Mutating a Minibinder Against a Nucleotidyltransferase Domain

The target is a nucleotidyltransferase domain-containing protein from Verrucomicrobiota. Its site spans a helix, neighboring strands and loops, mixing nonpolar and charged side chains.

Target sequence: MDLRPLQELADQQTAARAAARDFARRVREALGERIEWIRLYGSLARGDWMGPDESDVDVAVVVREKTEADVRLVLSLAGEQLLRDGFVFSPRVFAPEEFQRLIDRELRLGRDILEEGVLL

Starting binder, 84 residues: MKKNYSPETEKRIERIIRGLFVLVRIAKEEGLDDLAKLLEKVIDRILDKNGMSKEEFLAEFDDEGDLSADVLKFLKKAAEIVNQ

All structures and binding outcomes here are computed rather than measured. Each step mutates the working design, the best binder so far, and is judged against it.

Step 1 changes L to Y at position 23, E to Q at 29 and L to V at 35. The binder's L23 grazes the target around A78, E29 pairs with target R92, and L35 rests on target L75. Predicted binding is far worse than before. Y23 hydrogen-bonds to the target's A78 backbone, but the R92 salt bridge and position 35's contact with L75 disappear, losses that may outweigh the gain.

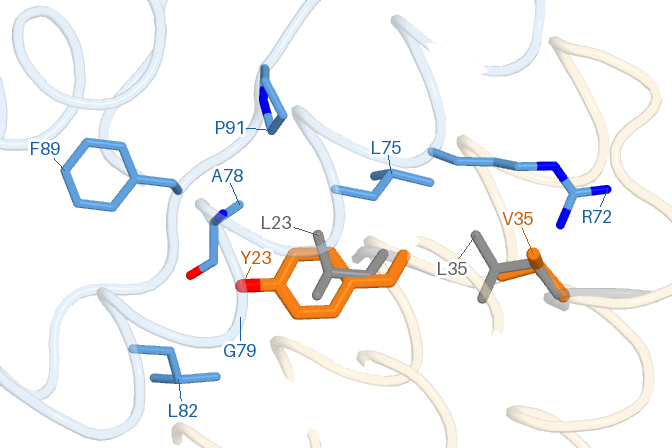
L to Y at 23 and L to V at 35 near target R72, L75 and A78, with old side chains gray, new ones orange and target residues blue. These views use one predicted model apiece and draw its polar contacts as dashes; some don't hold up in repeat predictions, and the text doesn't count them.

Step 2 changes D to E at position 34, in helix 2, where aspartate pairs with target R72. Predicted binding persists about unchanged. The glutamate finds no stable partner, suggesting that this salt bridge is dispensable here.

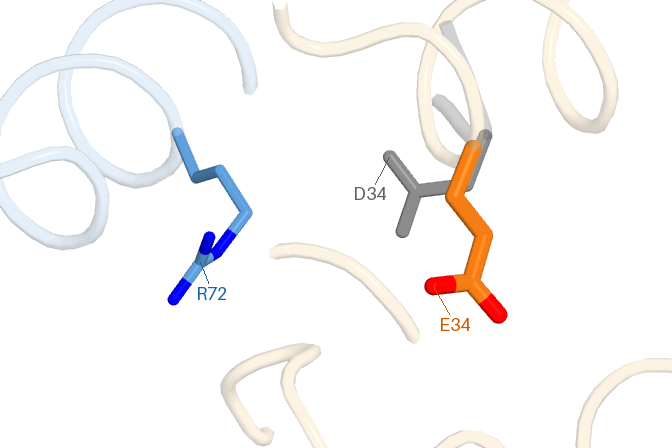
D to E at 34, with target R72.

Step 3 changes V to A at position 71, in helix 4, where valine brushes target R72 and S76. The modelled interaction is left much as it was. Alanine makes no lasting contact, but there seems little to lose.

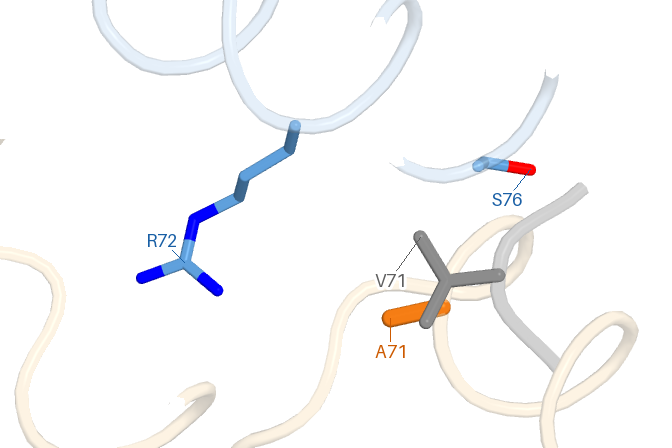
V to A at 71, with target R72 and S76.

Step 4 changes V to K at position 22, in helix 1, where valine lies against target V88 and S90. We see tighter predicted binding, and this becomes the working design. Lysine keeps the S90 contact and forms a salt bridge with target D56, probably because it is long enough to bring a positive charge to that acidic loop.

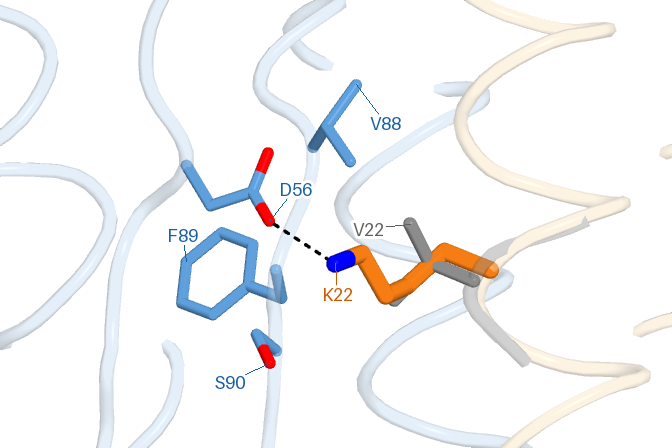
V to K at 22, with target D56, V88 and S90.

Step 5 changes L to V at position 20, D to N at 34 and K to E at 77. The old residues contact target L82, R72 and L83, respectively. Predicted engagement is severely impaired. V20 scarcely reaches L82, N34 loses the salt bridge, and E77 sits near the like-charged target E80. Any of these could contribute.

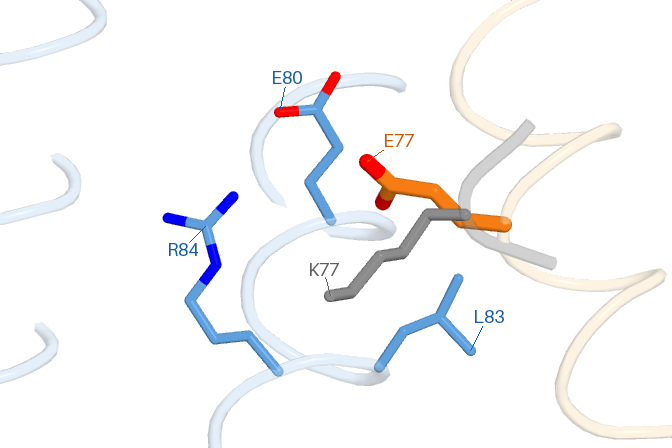
K to E at 77, with target E80, L83 and R84.

Step 6 changes I to V at position 16, in helix 1, where isoleucine touches target L82 and L83. The predicted effect is detrimental. Valine, one carbon smaller, retains only L83, and the binder's K11 loses its salt bridge to target D53. Thinner nonpolar packing may be partly responsible.

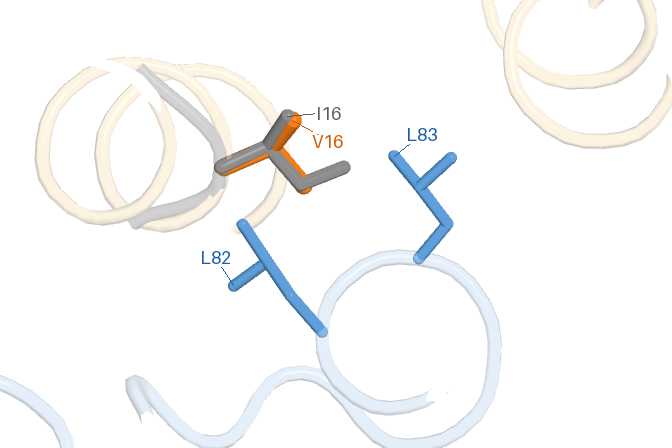
I to V at 16, with target L82 and L83.

Step 7 changes R to Y at position 18, K to H at 22 and I to L at 26. The binder's R18 and K22 both pair with target D56, while I26 touches target L75, S90 and P91. Predicted binding is far below that of the working design. H22 hydrogen-bonds to S90 and L26 keeps L75 and P91, but both D56 salt bridges vanish, the likeliest cause.

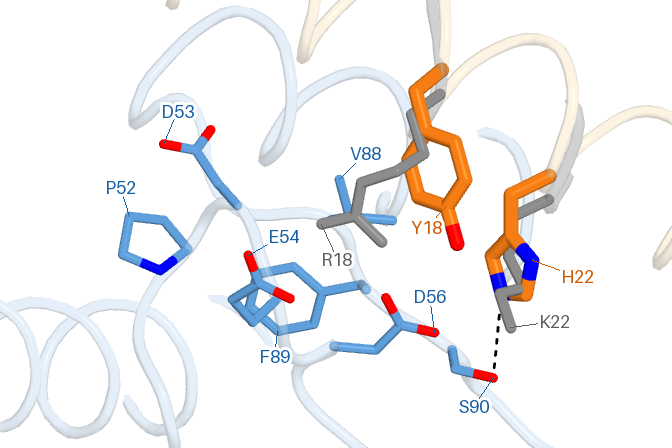
R to Y at 18 and K to H at 22, with target P52, D56, V88 and S90.

Step 8 changes K to T at position 22, D to S at 70 and K to E at 77. The old residues contact target D56 and S90, L73, and L83, respectively. Modelled binding deteriorates sharply. T22 keeps S90 without the salt bridge, S70 only skims L73, and E77 still touches L83. Losing the charge at 22 plausibly contributes, though it is not isolated.

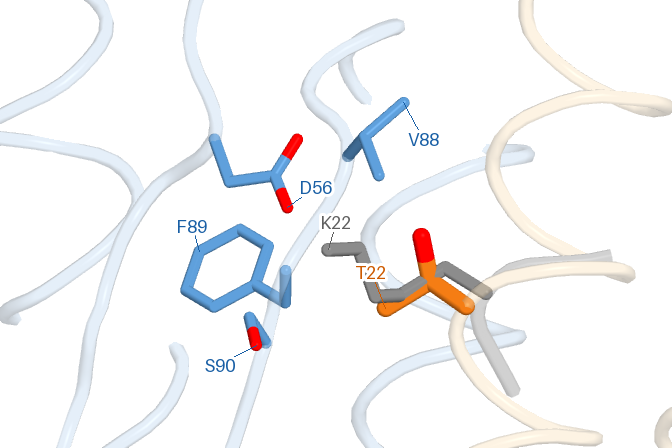
K to T at 22, with target D56 and S90.

Step 9 changes D to I at position 34, where aspartate pairs with target R72 and lies near target E68. This weakens the predicted interaction. Isoleucine has no stable partner, and the binder's I16 and L23 lose contacts. Since glutamate earlier shed the salt bridge harmlessly, a nonpolar group in these charged surroundings may be the difficulty.

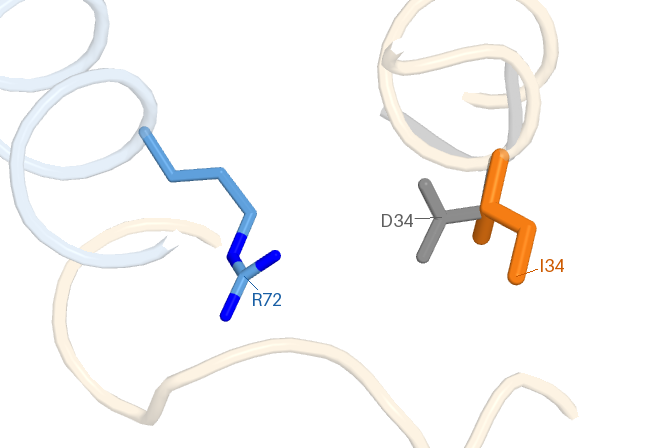
D to I at 34, with target R72.

Step 10 changes R to Y at position 15, L to H at 32 and V to N at 71. The binder's R15 touches target P52 and pairs with D53, its loop residue L32 nestles among target E68, V71 and R72, and its own V71 brushes target S76. We see far looser predicted binding. The binder cannot be placed reliably, so its contacts offer no explanation.

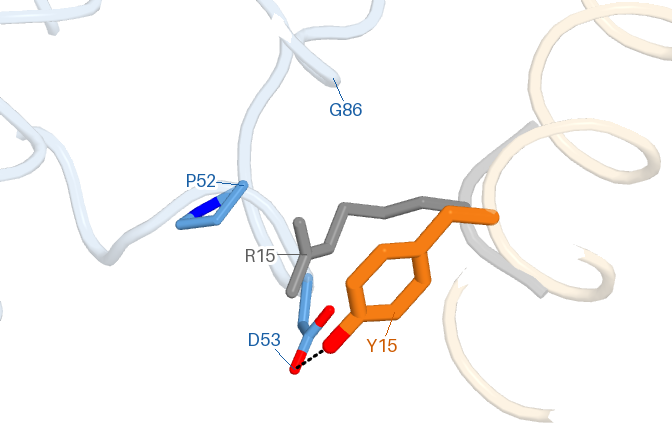
R to Y at 15, with target P52 and D53.

Step 11 again changes V to A at position 71, now with K22 present; the valine only grazes target S76. Predicted engagement is greatly impaired. Alanine makes no lasting contact, and the binder's D70 and K73 slip off target L73 and E80. These shifts do not readily explain the contrast with step 3.

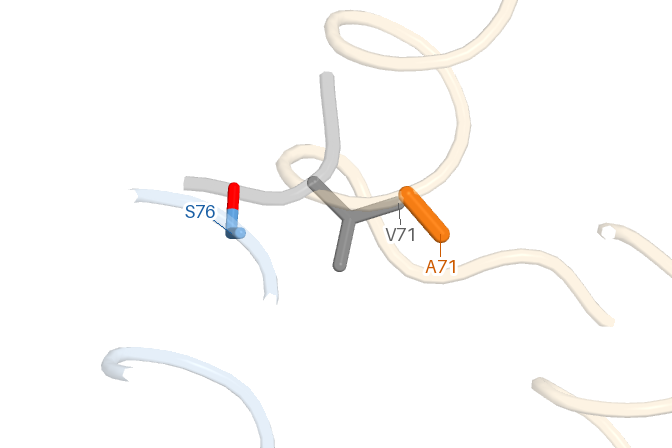
V to A at 71, with target S76.

Step 12 changes F to R at position 21, V to E at 71 and I to F at 81. The binder's F21 has no stable partner, while V71 and I81 brush target S76 and L83, respectively. The predicted effect is favorable, and all three mutations join the working design. R21 stays uninvolved, E71 forms a salt bridge with target R72, and the larger F81 settles against L83. Charge pairing and fuller packing may both help, but neither is isolated.

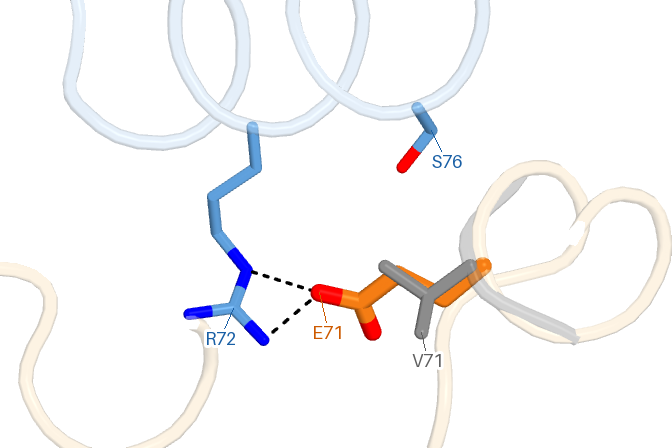
V to E at 71, with target R72 and S76.

Step 13 changes I to A at position 13, I to V at 16 and K to A at 77. The binder's I13 has no stable partner, I16 touches target L82 and L83, and K77 touches target L83 and the like-charged R84. Predicted binding is on par with the working design. A13 stays uninvolved, V16 keeps L82 and A77 keeps L83. Valine's cost in step 6 thus seems to depend on context.

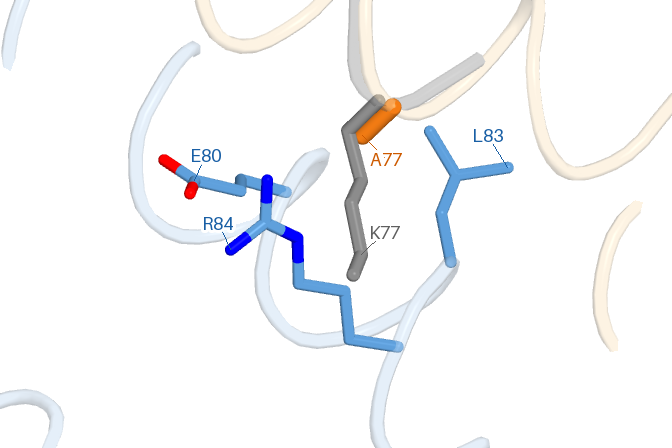
K to A at 77, with target L83 and R84.

Step 14 changes L to F at position 20, E to N at 71 and K to E at 77. The old residues contact target L82, R72, and L83 and R84, respectively. Modelled binding deteriorates. F20 spreads over target G79, L82 and L83, N71 hydrogen-bonds to target S76, and E77 pairs with R84. Losing position 71's salt bridge and placing an acid beside target E80 may outweigh these gains.

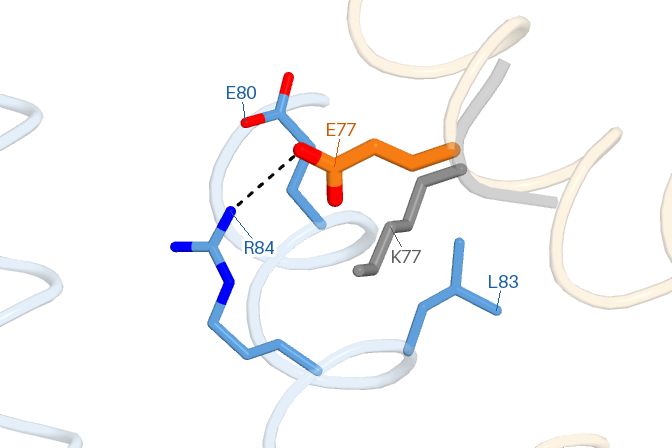
K to E at 77, with target E80, L83 and R84.

Step 15 changes K to S at position 73, in helix 4, where lysine pairs with target E80. The predicted interaction is essentially unaltered. Serine hydrogen-bonds to E80, apparently an adequate substitute.

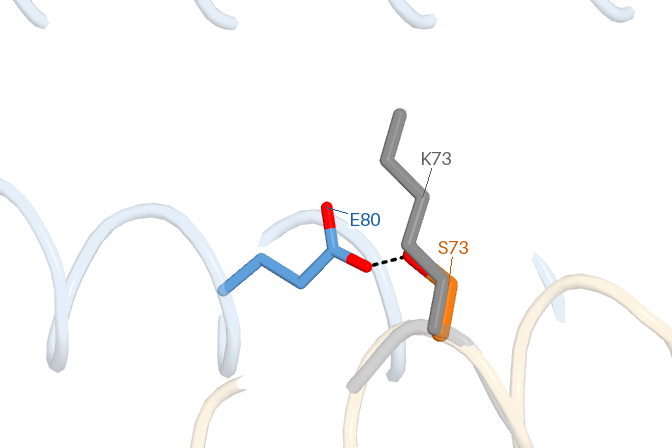
K to S at 73, with target E80.

Step 16 changes R to I at position 15, L to I at 20 and A to V at 78. The binder's R15 contacts target P52 and D53, L20 touches target L82, and A78 grazes target L83. We see steady predicted binding. I15 keeps only P52 and I20 scarcely reaches L82, while V78 meets L83, perhaps compensating.

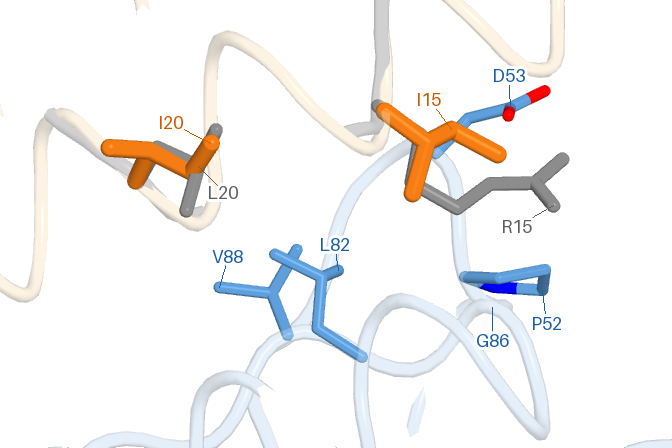
R to I at 15 and L to I at 20, with target P52, D53 and L82.

Step 17 changes K to A at position 77, where lysine touches target L83 and R84. Engagement will likely be preserved. Alanine still contacts L83, suggesting that the long, charged side chain is unnecessary.

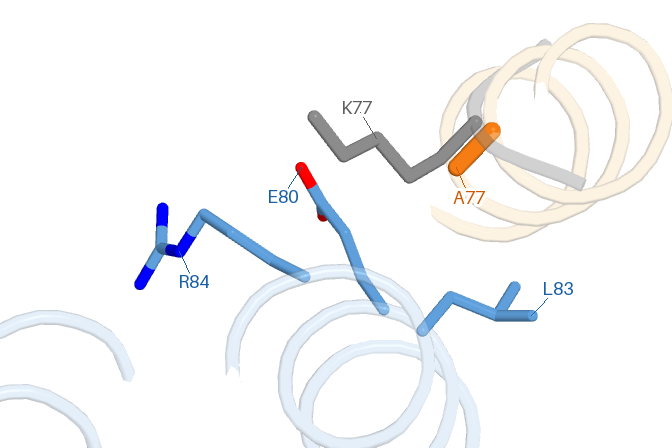
K to A at 77, with target L83 and R84.

The best design overall comes from step 12, carrying F to R at position 21, V to K at 22, V to E at 71 and I to F at 81. It is predicted to bind better than the start, with a confidently modelled interface.

Final binder: MKKNYSPETEKRIERIIRGLRKLVRIAKEEGLDDLAKLLEKVIDRILDKNGMSKEEFLAEFDDEGDLSADELKFLKKAAEFVNQ

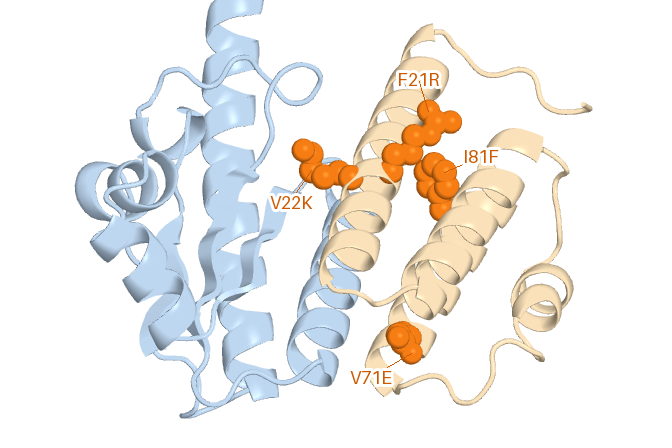
The final complex, with the target pale blue, the binder pale orange and side chains that differ from the start as orange spheres.

For this target, the predictions favor long, positive side chains at binder positions 18 and 22, facing target D56, with the clearest evidence for lysine at 22. They favor nonpolar packing by binder I16, L20, F74 and F81 around target L82 and L83, and by L23, I26, L32 and L35 along the target helix and P91, although most of these are not tested singly. An acid at binder 71, facing target R72, also appears useful, subject to the same caution. Binder positions 73 and 77 accept serine and alanine, respectively, and the salt bridge from 15 to target D53 seems expendable. The predictions argue against isoleucine at binder 34 and, depending on context, valine at 16 or alanine at 71. Removing the charges facing D56 or placing glutamate at binder 77 also looks unfavorable, though both occur only alongside other mutations.